The target is an iron-sulfur flavoprotein: MKILGISGSPKQEGNNETIIKNVLEVAKSKGFETDSIMISQKKIAPCIACGTCARGEKCPINDDMQEVYGKLVEADAIVFSTPVYFGGMTAQLKALFDRSVLLRRQGFQLRGKFGAVMAVGGSRNGGQEKTIQNVHDCMMVHGMIPVGDGAHFGGIALKPVDDDEIGMKTVIDTIENLCATLKKNEL

The starting binder is a 68-residue minibinder: MGELKEIYEEIARLLLDNGIEKDDENYQLAEFLYEGIVKMYKMGVATFGQALYLMNKLRAEMRWVVSQ

In silico complex, binder last:
């Protein structure tokens, strides 16, 4: 089974990319194959509402989203990490979600995949939970099933994440619960 | 368990009352997510509170769906 990690942060090697690297190392230690998308390294334009994918055709925007579709479909589970940007996820992550409508329109290709969400804020109660709920909404319209850490609804971290022992415990618990969910679901 | 089912029955009634029948992709989505949420709870990977949270999110999503 393969777990895909996606950082929605525009900042290279920042807190969210650190989180994705850490959660994918946990997944590897549990026997999963891993892959990653660091949105900071991709050009993904916003959806232009052309309707082309509703007709069964490829998205006409020729950018890095074209390679992202395959990674989303191939993964058995997907983990997202986003900073809290102005009350929600980043515009970059939302553009990916908007462009992903192709996968719903063309056969609900993400339906039944489990997933989890991590959010990084500037304060302990700095909108991480609301941001996680944003991403949950996008996941659920795809038919994905969100998994939390047993006490919270996902990973809730404070920047810099390297110094956030409390928040990073919620991140690790979330990825461990996702891995356990995937293994129990195989039975 | 009764509470999760009651929320799902409310969602199903909402969809049917707004012309979204059982063969509609949105009805099928609601049913699939409900079954997945219940499965996570029965497997012990989600607490009752987490399952309830997800059911409330599902209800909110379906209210949005019927408002379109």
């Amino acid at each position: 089974m393969k777990i895909l990690g996606i950082s929605g942060s525009p900042k290279q090697e920042g807190n969210n990319e650190t989180i994705i690297k850490n959660v994918l190392e946990v997944a590897k230690s549990k026997g999963f194959e891993t892959d990653s998308i660091m949105i900071s390294q991709k050009k993904i334009a916003p959806c232009i509402a052309c309707g082309t994918c509703a007709r069964g055709e490829k998205c006409p925007i020729n950018d890095d989203m074209q390679e992202v579709y395959g990674k989303l479909v191939e993964a058995d589970a997907i983990v997202f990490s986003t900073p809290v940007y102005f009350g929600g996820m980043t515009a970059q992550l939302k553009a990916l979600f908007d462009r992903s409508v192709l996968l719903r329109r063309q056969g609900f290709q993400l339906r039944g995949k489990f997933g989890a969400v991590m959010a990084v804020g500037g304060s302990r109660n700095g909108g991480q939970e609301k941001t996680i709920q944003n991403v949950h909404d996008c996941m659920m319209v795809h038919g994905m099933i969100p998994v939390g850490d047993g006490a919270h609804f996902g990973g809730i971290a404070l920047k810099p994440v390297d110094d956030d022992e409390i928040g990073m415990k919620t991140v690790i618990d979330t990825i461990e619960n996702l891995c356990a969910t995937l293994k129990k679901n195989e039975l | 368990m009764g509470e999760l089912k009651e929320i799902y029955e409310e969602i199903a009634r909402l969809l049917l009352d707004n012309g979204i029948e059982k063969d509609d992709e949105n009805y099928q989505l609601a049913e699939f997510l409900y079954e997945g949420i219940v499965k996570m709870y029965k497997m012990g990977v989600a607490t009752f509170g987490q399952a309830l949270y997800l059911m409330n999110k599902l209800r909110a999503e379906m209210r949005w769906v019927v408002s379109q």

The site on the target includes a helical stretch from Gln133 to Val141, a loop region running on to Phe153, and helical residues from Asn177 to Asn185, along with Arg104, Phe108, Arg111, Gly112 and Phe114. Every structure here, and every gain, loss or neutral effect, is computed rather than measured. Each trial makes two swaps in the parent sequence, the best binder so far, and only an improvement is carried forward.

Is predicted binding better after p.Lys39Glu and p.Leu54Phe, or not? It is worse. The swaps sit in binder helices 2 and 3, respectively. Neither this variant nor the starting binder can be placed reliably on the target, so contacts cannot explain the decline.

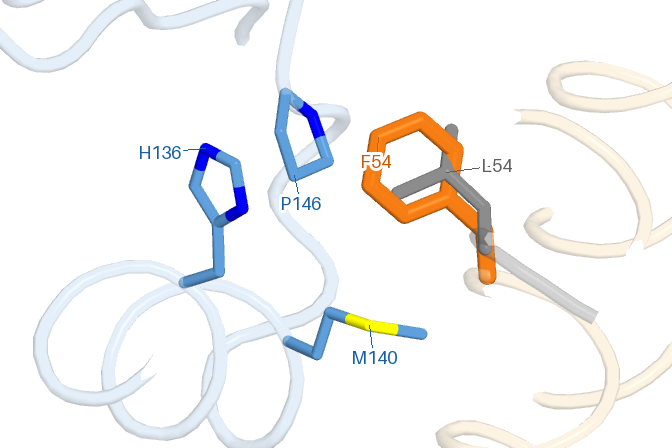
Binder swap p.Leu54Phe near target His136, Met140 and Pro146, with the old side chain gray, the new one orange and target residues blue. Only one of the repeated predictions is pictured each time, with dashes for its possible hydrogen bonds; the text counts only contacts that most of the models share.

Do p.Ala46Tyr and p.Gln50His give better predicted affinity than the parent sequence has? Yes, far better, and both are kept. The binder now adopts a defined pose: its loop residue Tyr46 hydrogen-bonds to the backbone of target Pro146, while His50 in helix 3 rests against target Phe153. Either ring, or both, may anchor it to this target loop.

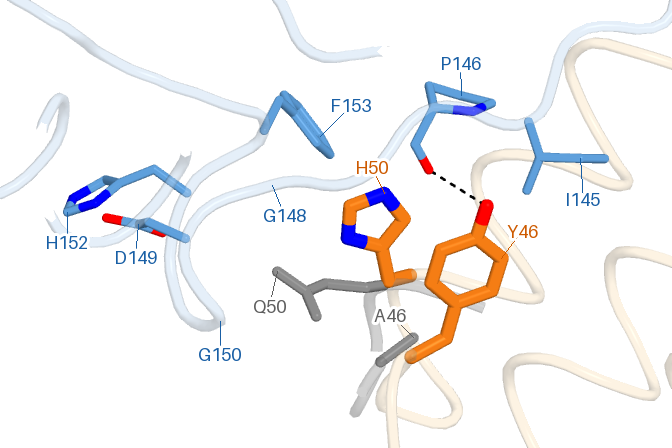
Binder swaps p.Ala46Tyr and p.Gln50His near target Pro146, Gly150 and Phe153.

Would p.Glu25Tyr and p.Tyr46Ile make modelled binding worse or better? Far worse. In the parent sequence, Glu25 in helix 2 touches target Phe108, and Tyr46 bonds to the target backbone. The variant has no dependable placement. Isoleucine's side chain cannot hydrogen-bond, which may contribute.

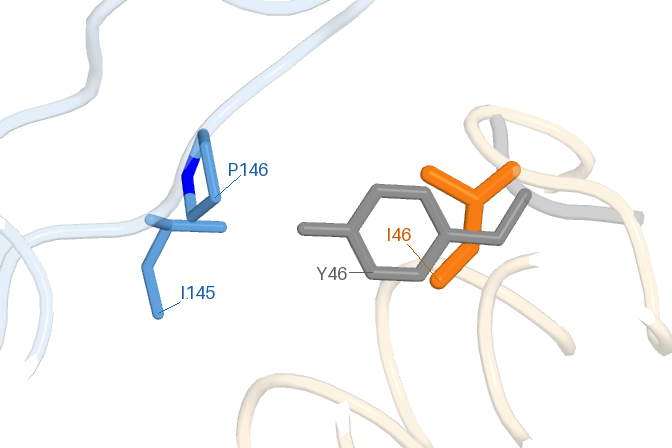
Binder swap p.Tyr46Ile, laid onto the earlier pose, near target Ile145 and Pro146.

Is the variant with p.Phe32Met and p.Leu33Tyr expected to bind less well than the parent sequence? Yes, much less well. From binder helix 2, Phe32 lies against target Arg111 and Gly112, and Leu33 against target Met140 and Gly143. The swaps leave the pose uncertain, perhaps because a close fit against glycines depends on side-chain shape.

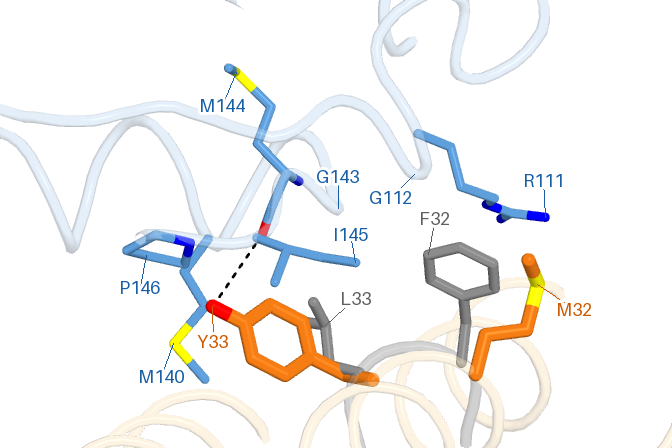
Binder swaps p.Phe32Met and p.Leu33Tyr near target Arg111, Gly112, Met140 and Gly143.

Do p.Glu25Asp and p.Tyr46Glu weaken the predicted interaction? Yes, greatly. Binder Asp25 still touches target Phe108, while Glu46 trades the bond to target Pro146 for bonds to target Asn177 and the Gly148 backbone. The binder backbone gains hydrogen bonds too, but its Val45 leaves target Val147. The new polar contacts may not repay the lost ring and the cost of stripping water from a carboxylate.

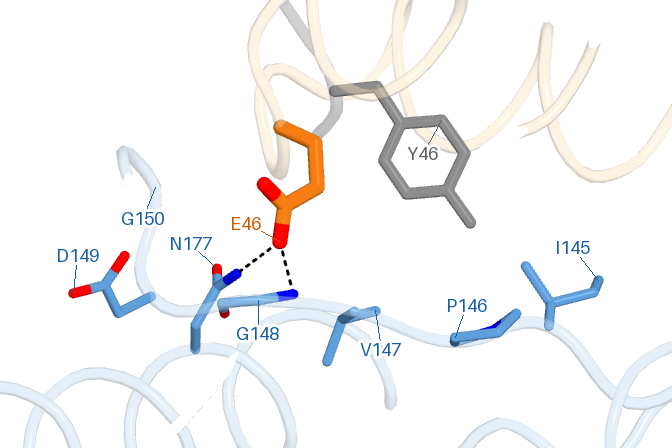
Binder swap p.Tyr46Glu near target Pro146, Val147, Gly148 and Asn177.

Are p.Met43Tyr and p.Glu61Met favourable or unfavourable for computed binding? Neither; the pair looks neutral and is not kept. In binder helix 2, Tyr43 leans on target Lys184 as methionine does, adding a hydrogen bond through its backbone. In helix 3, Met61 retains glutamate's contact with target Val141 and also reaches target Met140, with no evident net benefit.

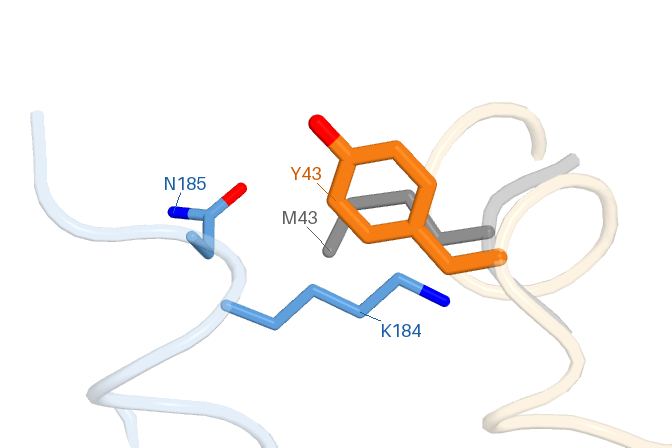
Binder swap p.Met43Tyr near target Lys184 and Asn185.

Is modelled binding better after p.Leu29Phe and p.Met40Pro, or not? It is far worse. In the parent sequence, Leu29 meets target Phe108 and Met40 meets target Phe114 and Ile145, whereas the variant finds no convincing pose. Proline may disrupt binder helix 2, though the bulkier Phe29 could also be responsible.

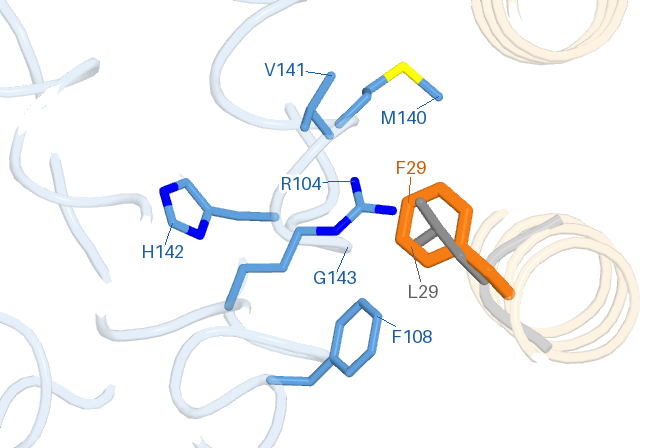
Binder swap p.Leu29Phe near target Arg104, Phe108 and Val141.

Do p.Leu54His and p.Glu61Arg improve on the computed affinity of the parent sequence? Yes, and both are carried forward. Binder His54 keeps leucine's contact with target Pro146 but gives up target Met140, which binder Leu58 and Arg61 now reach. Arg61 sits near the like-charged target Arg104, yet binder Glu25 gains a salt bridge to that same residue. The bridge and repacking may outweigh the repulsion.

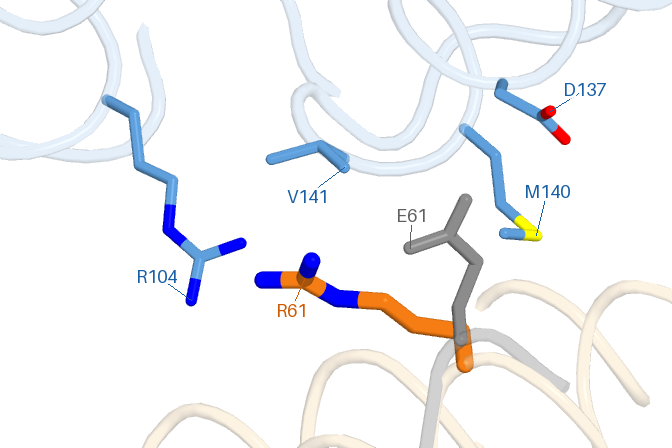
Binder swap p.Glu61Arg near target Arg104, Asp137, Met140 and Val141.

Would p.Phe32Leu and p.Lys39Thr make predicted binding worse or better? Much worse, with no trustworthy pose. The binder loses the Phe32 ring that lies along target Arg111 and Gly112, and the Lys39 side chain that hydrogen-bonds to target Asn185. The smaller replacements may lack the surface or reach.

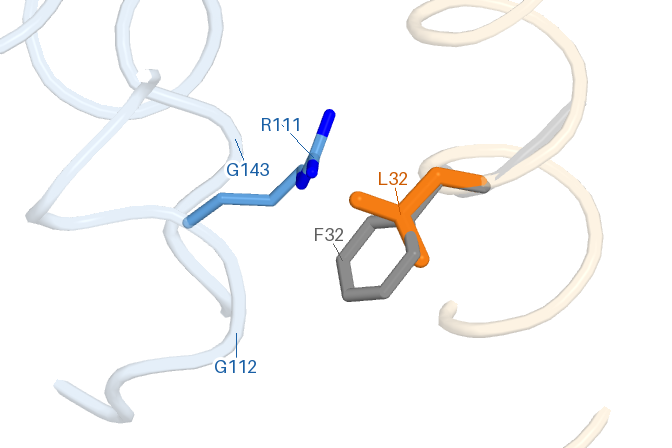
Binder swap p.Phe32Leu, laid onto the earlier pose, near target Arg111, Gly112 and Gly143.

Is the variant with p.Val45His and p.Tyr46Trp predicted to bind less well? Yes, far less well. In the parent sequence, Val45 nestles against target Val147 and Thr181, and Tyr46 bonds to the backbone of target Pro146. The variant's placement is uncertain, suggesting that this binder loop cannot accommodate both larger side chains.

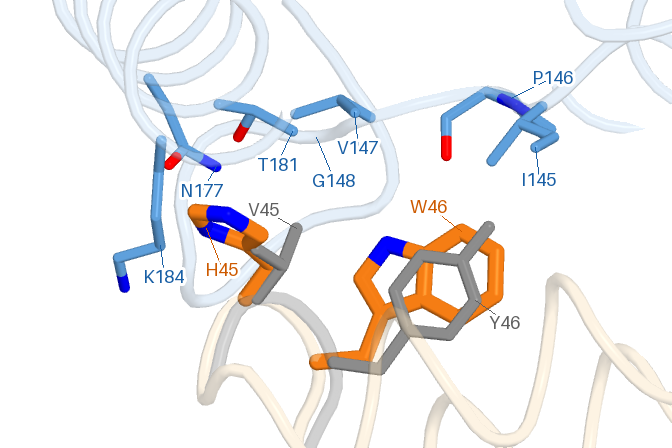
Binder swaps p.Val45His and p.Tyr46Trp, laid onto the earlier pose, near target Pro146, Val147 and Thr181.

Do p.Glu25Ile and p.Met43Val weaken the modelled interaction? Yes, severely, and no clear pose remains. Isoleucine cannot reproduce binder Glu25's salt bridge with target Arg104, and valine is shorter than the Met43 that reaches target Lys184 and Asn185. Both newcomers are also beta-branched, which may unsettle binder helix 2.

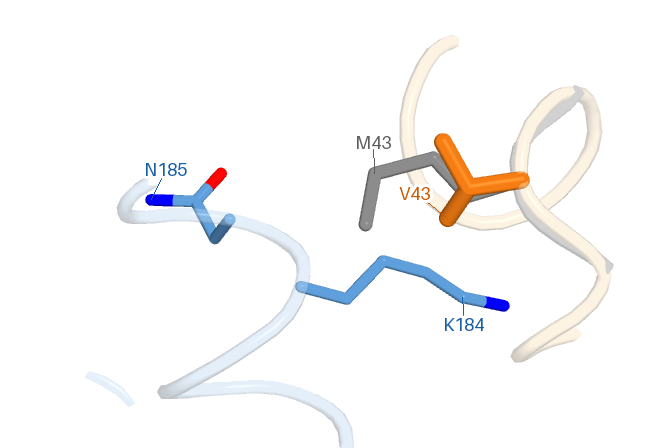
Binder swap p.Met43Val, laid onto the earlier pose, near target Lys184 and Asn185.

Are p.His50Glu and p.Arg61Tyr favourable or unfavourable for predicted binding? Favourable, and both join the parent sequence. Binder Glu50 stays against target Phe153, loses histidine's contact with target Ala151 and hydrogen-bonds to the backbone of target Gly150. Binder Tyr61 still covers target Met140 and Val141, but replaces the like-charge encounter with target Arg104 with a hydrogen bond. Either change could explain the gain.

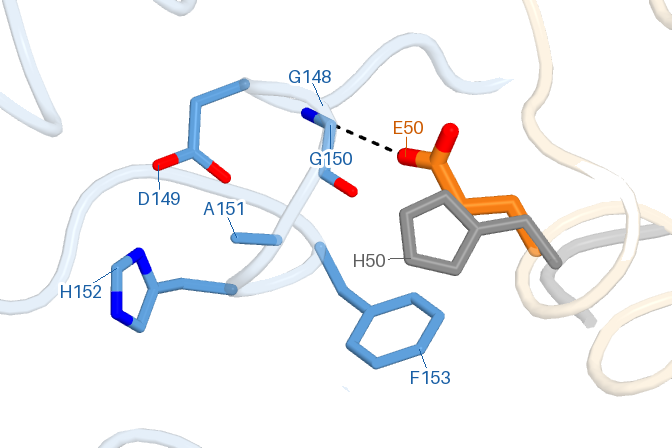
Binder swap p.His50Glu near target Gly150, Ala151 and Phe153.

Is computed binding better after p.Leu33Trp and p.Lys39Leu, or not? It is much worse. Binder Trp33 adds a bond to the backbone of target Met140 but loses target Gly143, while Leu39 only grazes target Asn185, without lysine's hydrogen bond. Binder Phe32, Val45 and Tyr53 also shed contacts while others form, so the large indole may shift the whole fit.

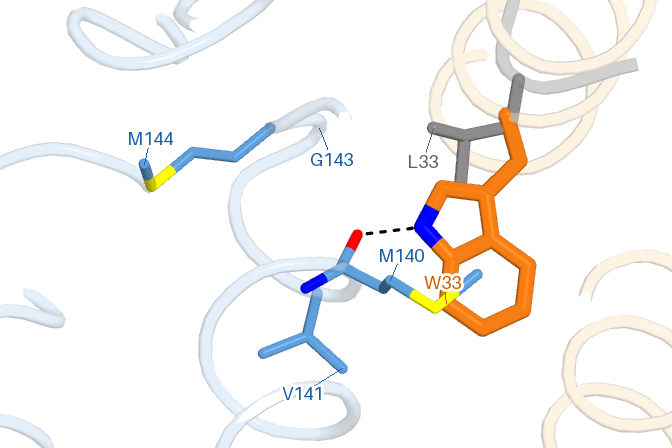
Binder swap p.Leu33Trp near target Met140, Val141 and Gly143.

Do p.Met40Tyr and p.Tyr61Glu give better expected affinity than the parent sequence has? No, far poorer. Binder Tyr40 meets target Phe114 and Ile145 as methionine does, and Glu61 retains target Met140 and Val141. However, the hydrogen bond from position 61 to target Arg104 disappears, and binder Val45 leaves target Val147. These losses may matter, and glutamate forms no salt bridge to compensate.

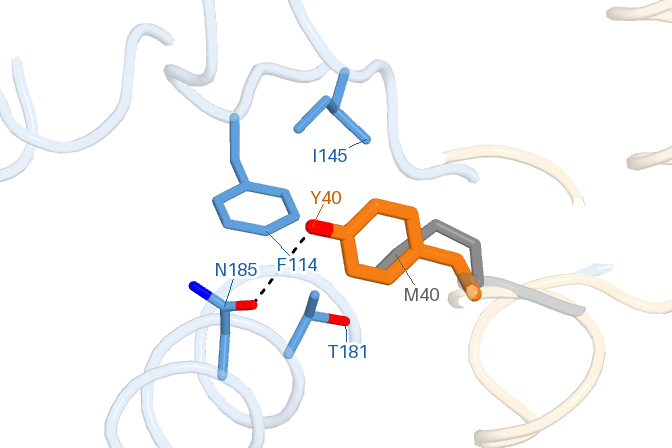
Binder swap p.Met40Tyr near target Phe114, Ile145 and Thr181.

Would p.Leu58Trp and p.Tyr61Gln make modelled binding worse or better? Far worse. In binder helix 3, Trp58 merely brushes the target Met140 against which leucine sits. Binder Gln61 scarcely reaches target Asp137 and Val141, and lacks tyrosine's bond to target Arg104. Looser coverage of this hydrophobic patch is a likely cause.

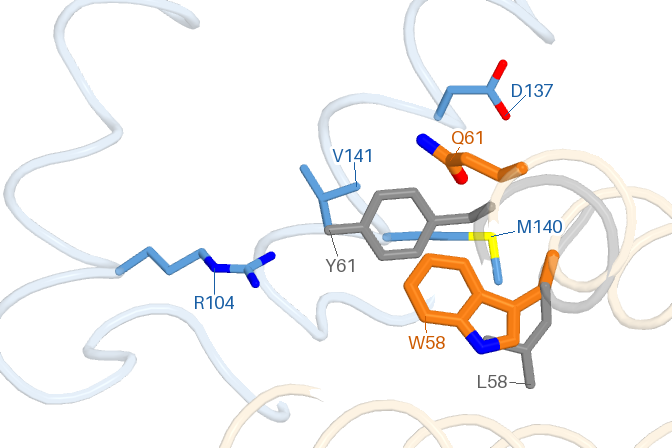
Binder swaps p.Leu58Trp and p.Tyr61Gln near target Arg104, Asp137, Met140 and Val141.

Is the variant with p.Phe32Glu and p.Lys57Tyr expected to bind less well? Yes, by a wide margin. Binder Glu32 replaces ring packing with a salt bridge to target Arg111. In helix 3, Tyr57 reaches target Met140 and Val141 but forfeits lysine's salt bridge with target Asp137. Binder Glu25 and Tyr53 also lose their links to target Arg104 and His136, respectively, so the losses apparently outweigh the gains.

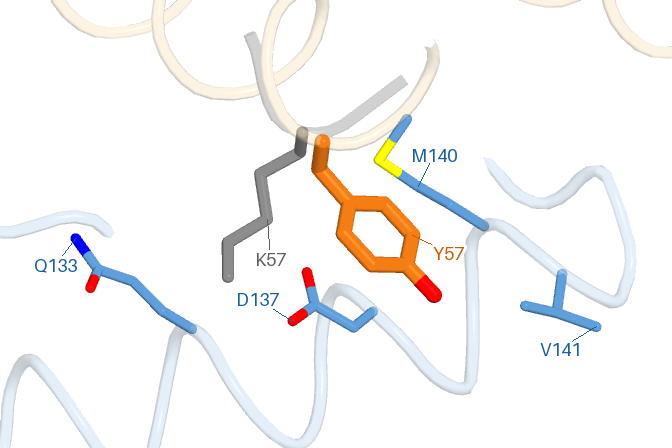
Binder swap p.Lys57Tyr near target Gln133, Asp137, Met140 and Val141.

Do p.Met43Glu and p.Lys57Ala weaken the computed interaction? Yes, they do. Binder Glu43 exchanges methionine's packing for hydrogen bonds to target Asn185 and, through its backbone, target Lys184. Binder Ala57 hardly reaches target Asp137 and cannot pair with its charge, which plausibly explains the decline.

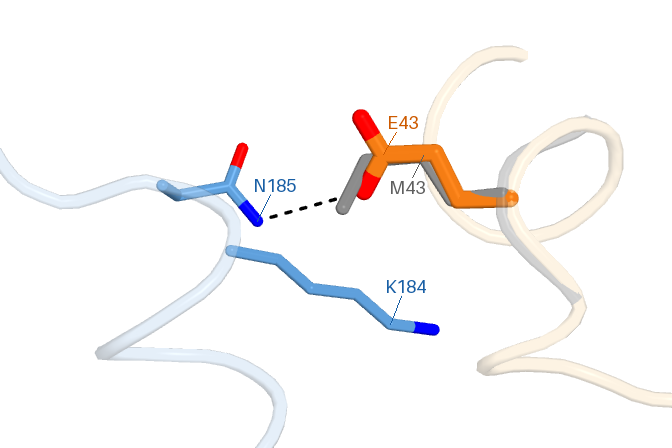
Binder swap p.Met43Glu near target Lys184 and Asn185.

Are p.Val45Gln and p.Lys57Thr favourable or unfavourable for predicted binding? Strongly unfavourable. Binder Gln45 hydrogen-bonds to target Thr181, Lys184 and the Asn177 backbone, but abandons target Val147. Binder Thr57 touches target Met140, which binder Tyr61 now leaves, and the salt bridge to target Asp137 is gone. Added hydrogen bonds seem a poor exchange for nonpolar packing and a charge pair.

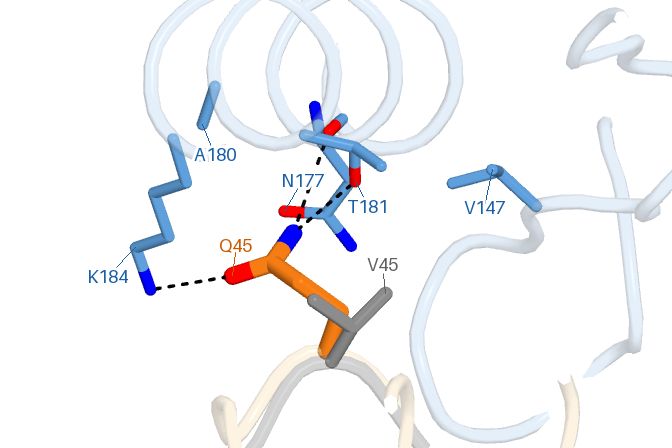
Binder swap p.Val45Gln near target Val147, Asn177, Thr181 and Lys184.

The best design overall is: MGELKEIYEEIARLLLDNGIEKDDENYQLAEFLYEGIVKMYKMGVYTFGEALYHMNKLRAYMRWVVSQ

It differs from the start by p.Ala46Tyr, p.Gln50Glu, p.Leu54His and p.Glu61Tyr, and is predicted to bind far better, with a confidently modelled interface.

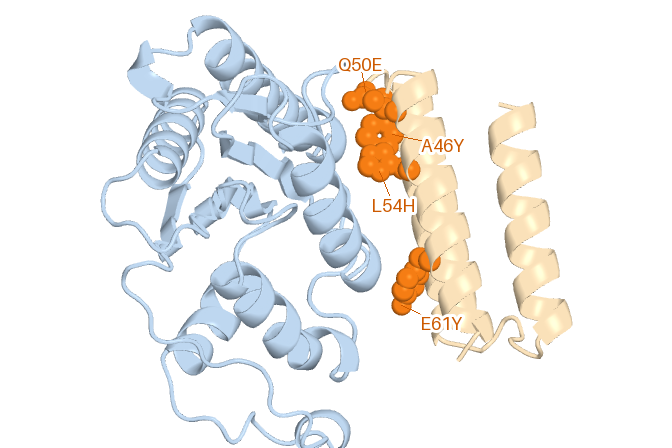
The whole final complex, with the target pale blue, the binder pale orange and side chains that differ from the start as orange spheres.

Because the swaps come in pairs, preferences at single positions are inferences. Along the target's Pro146 to Phe153 loop, the predictions favour binder Tyr46 and Glu50, which hydrogen-bond to its backbone, with His54 and a compact, nonpolar Val45 alongside. Over target Met140 and Val141, they favour binder Leu58 and Tyr61, whose ring covers the patch while it bonds to target Arg104. Charges are best matched by binder Glu25 facing target Arg104 and binder Lys57 facing target Asp137. Binder Lys39 and the untested Asn26 and Tyr53 supply further hydrogen bonds, and helix 2 presents a hydrophobic face of Leu29, Phe32, Leu33, Met40 and Met43. The predictions disfavour replacing binder Phe32, Tyr46 or Lys57, putting large rings at binder positions 33 or 58, introducing proline into helix 2, and sacrificing well-fitted packing merely to add polar contacts.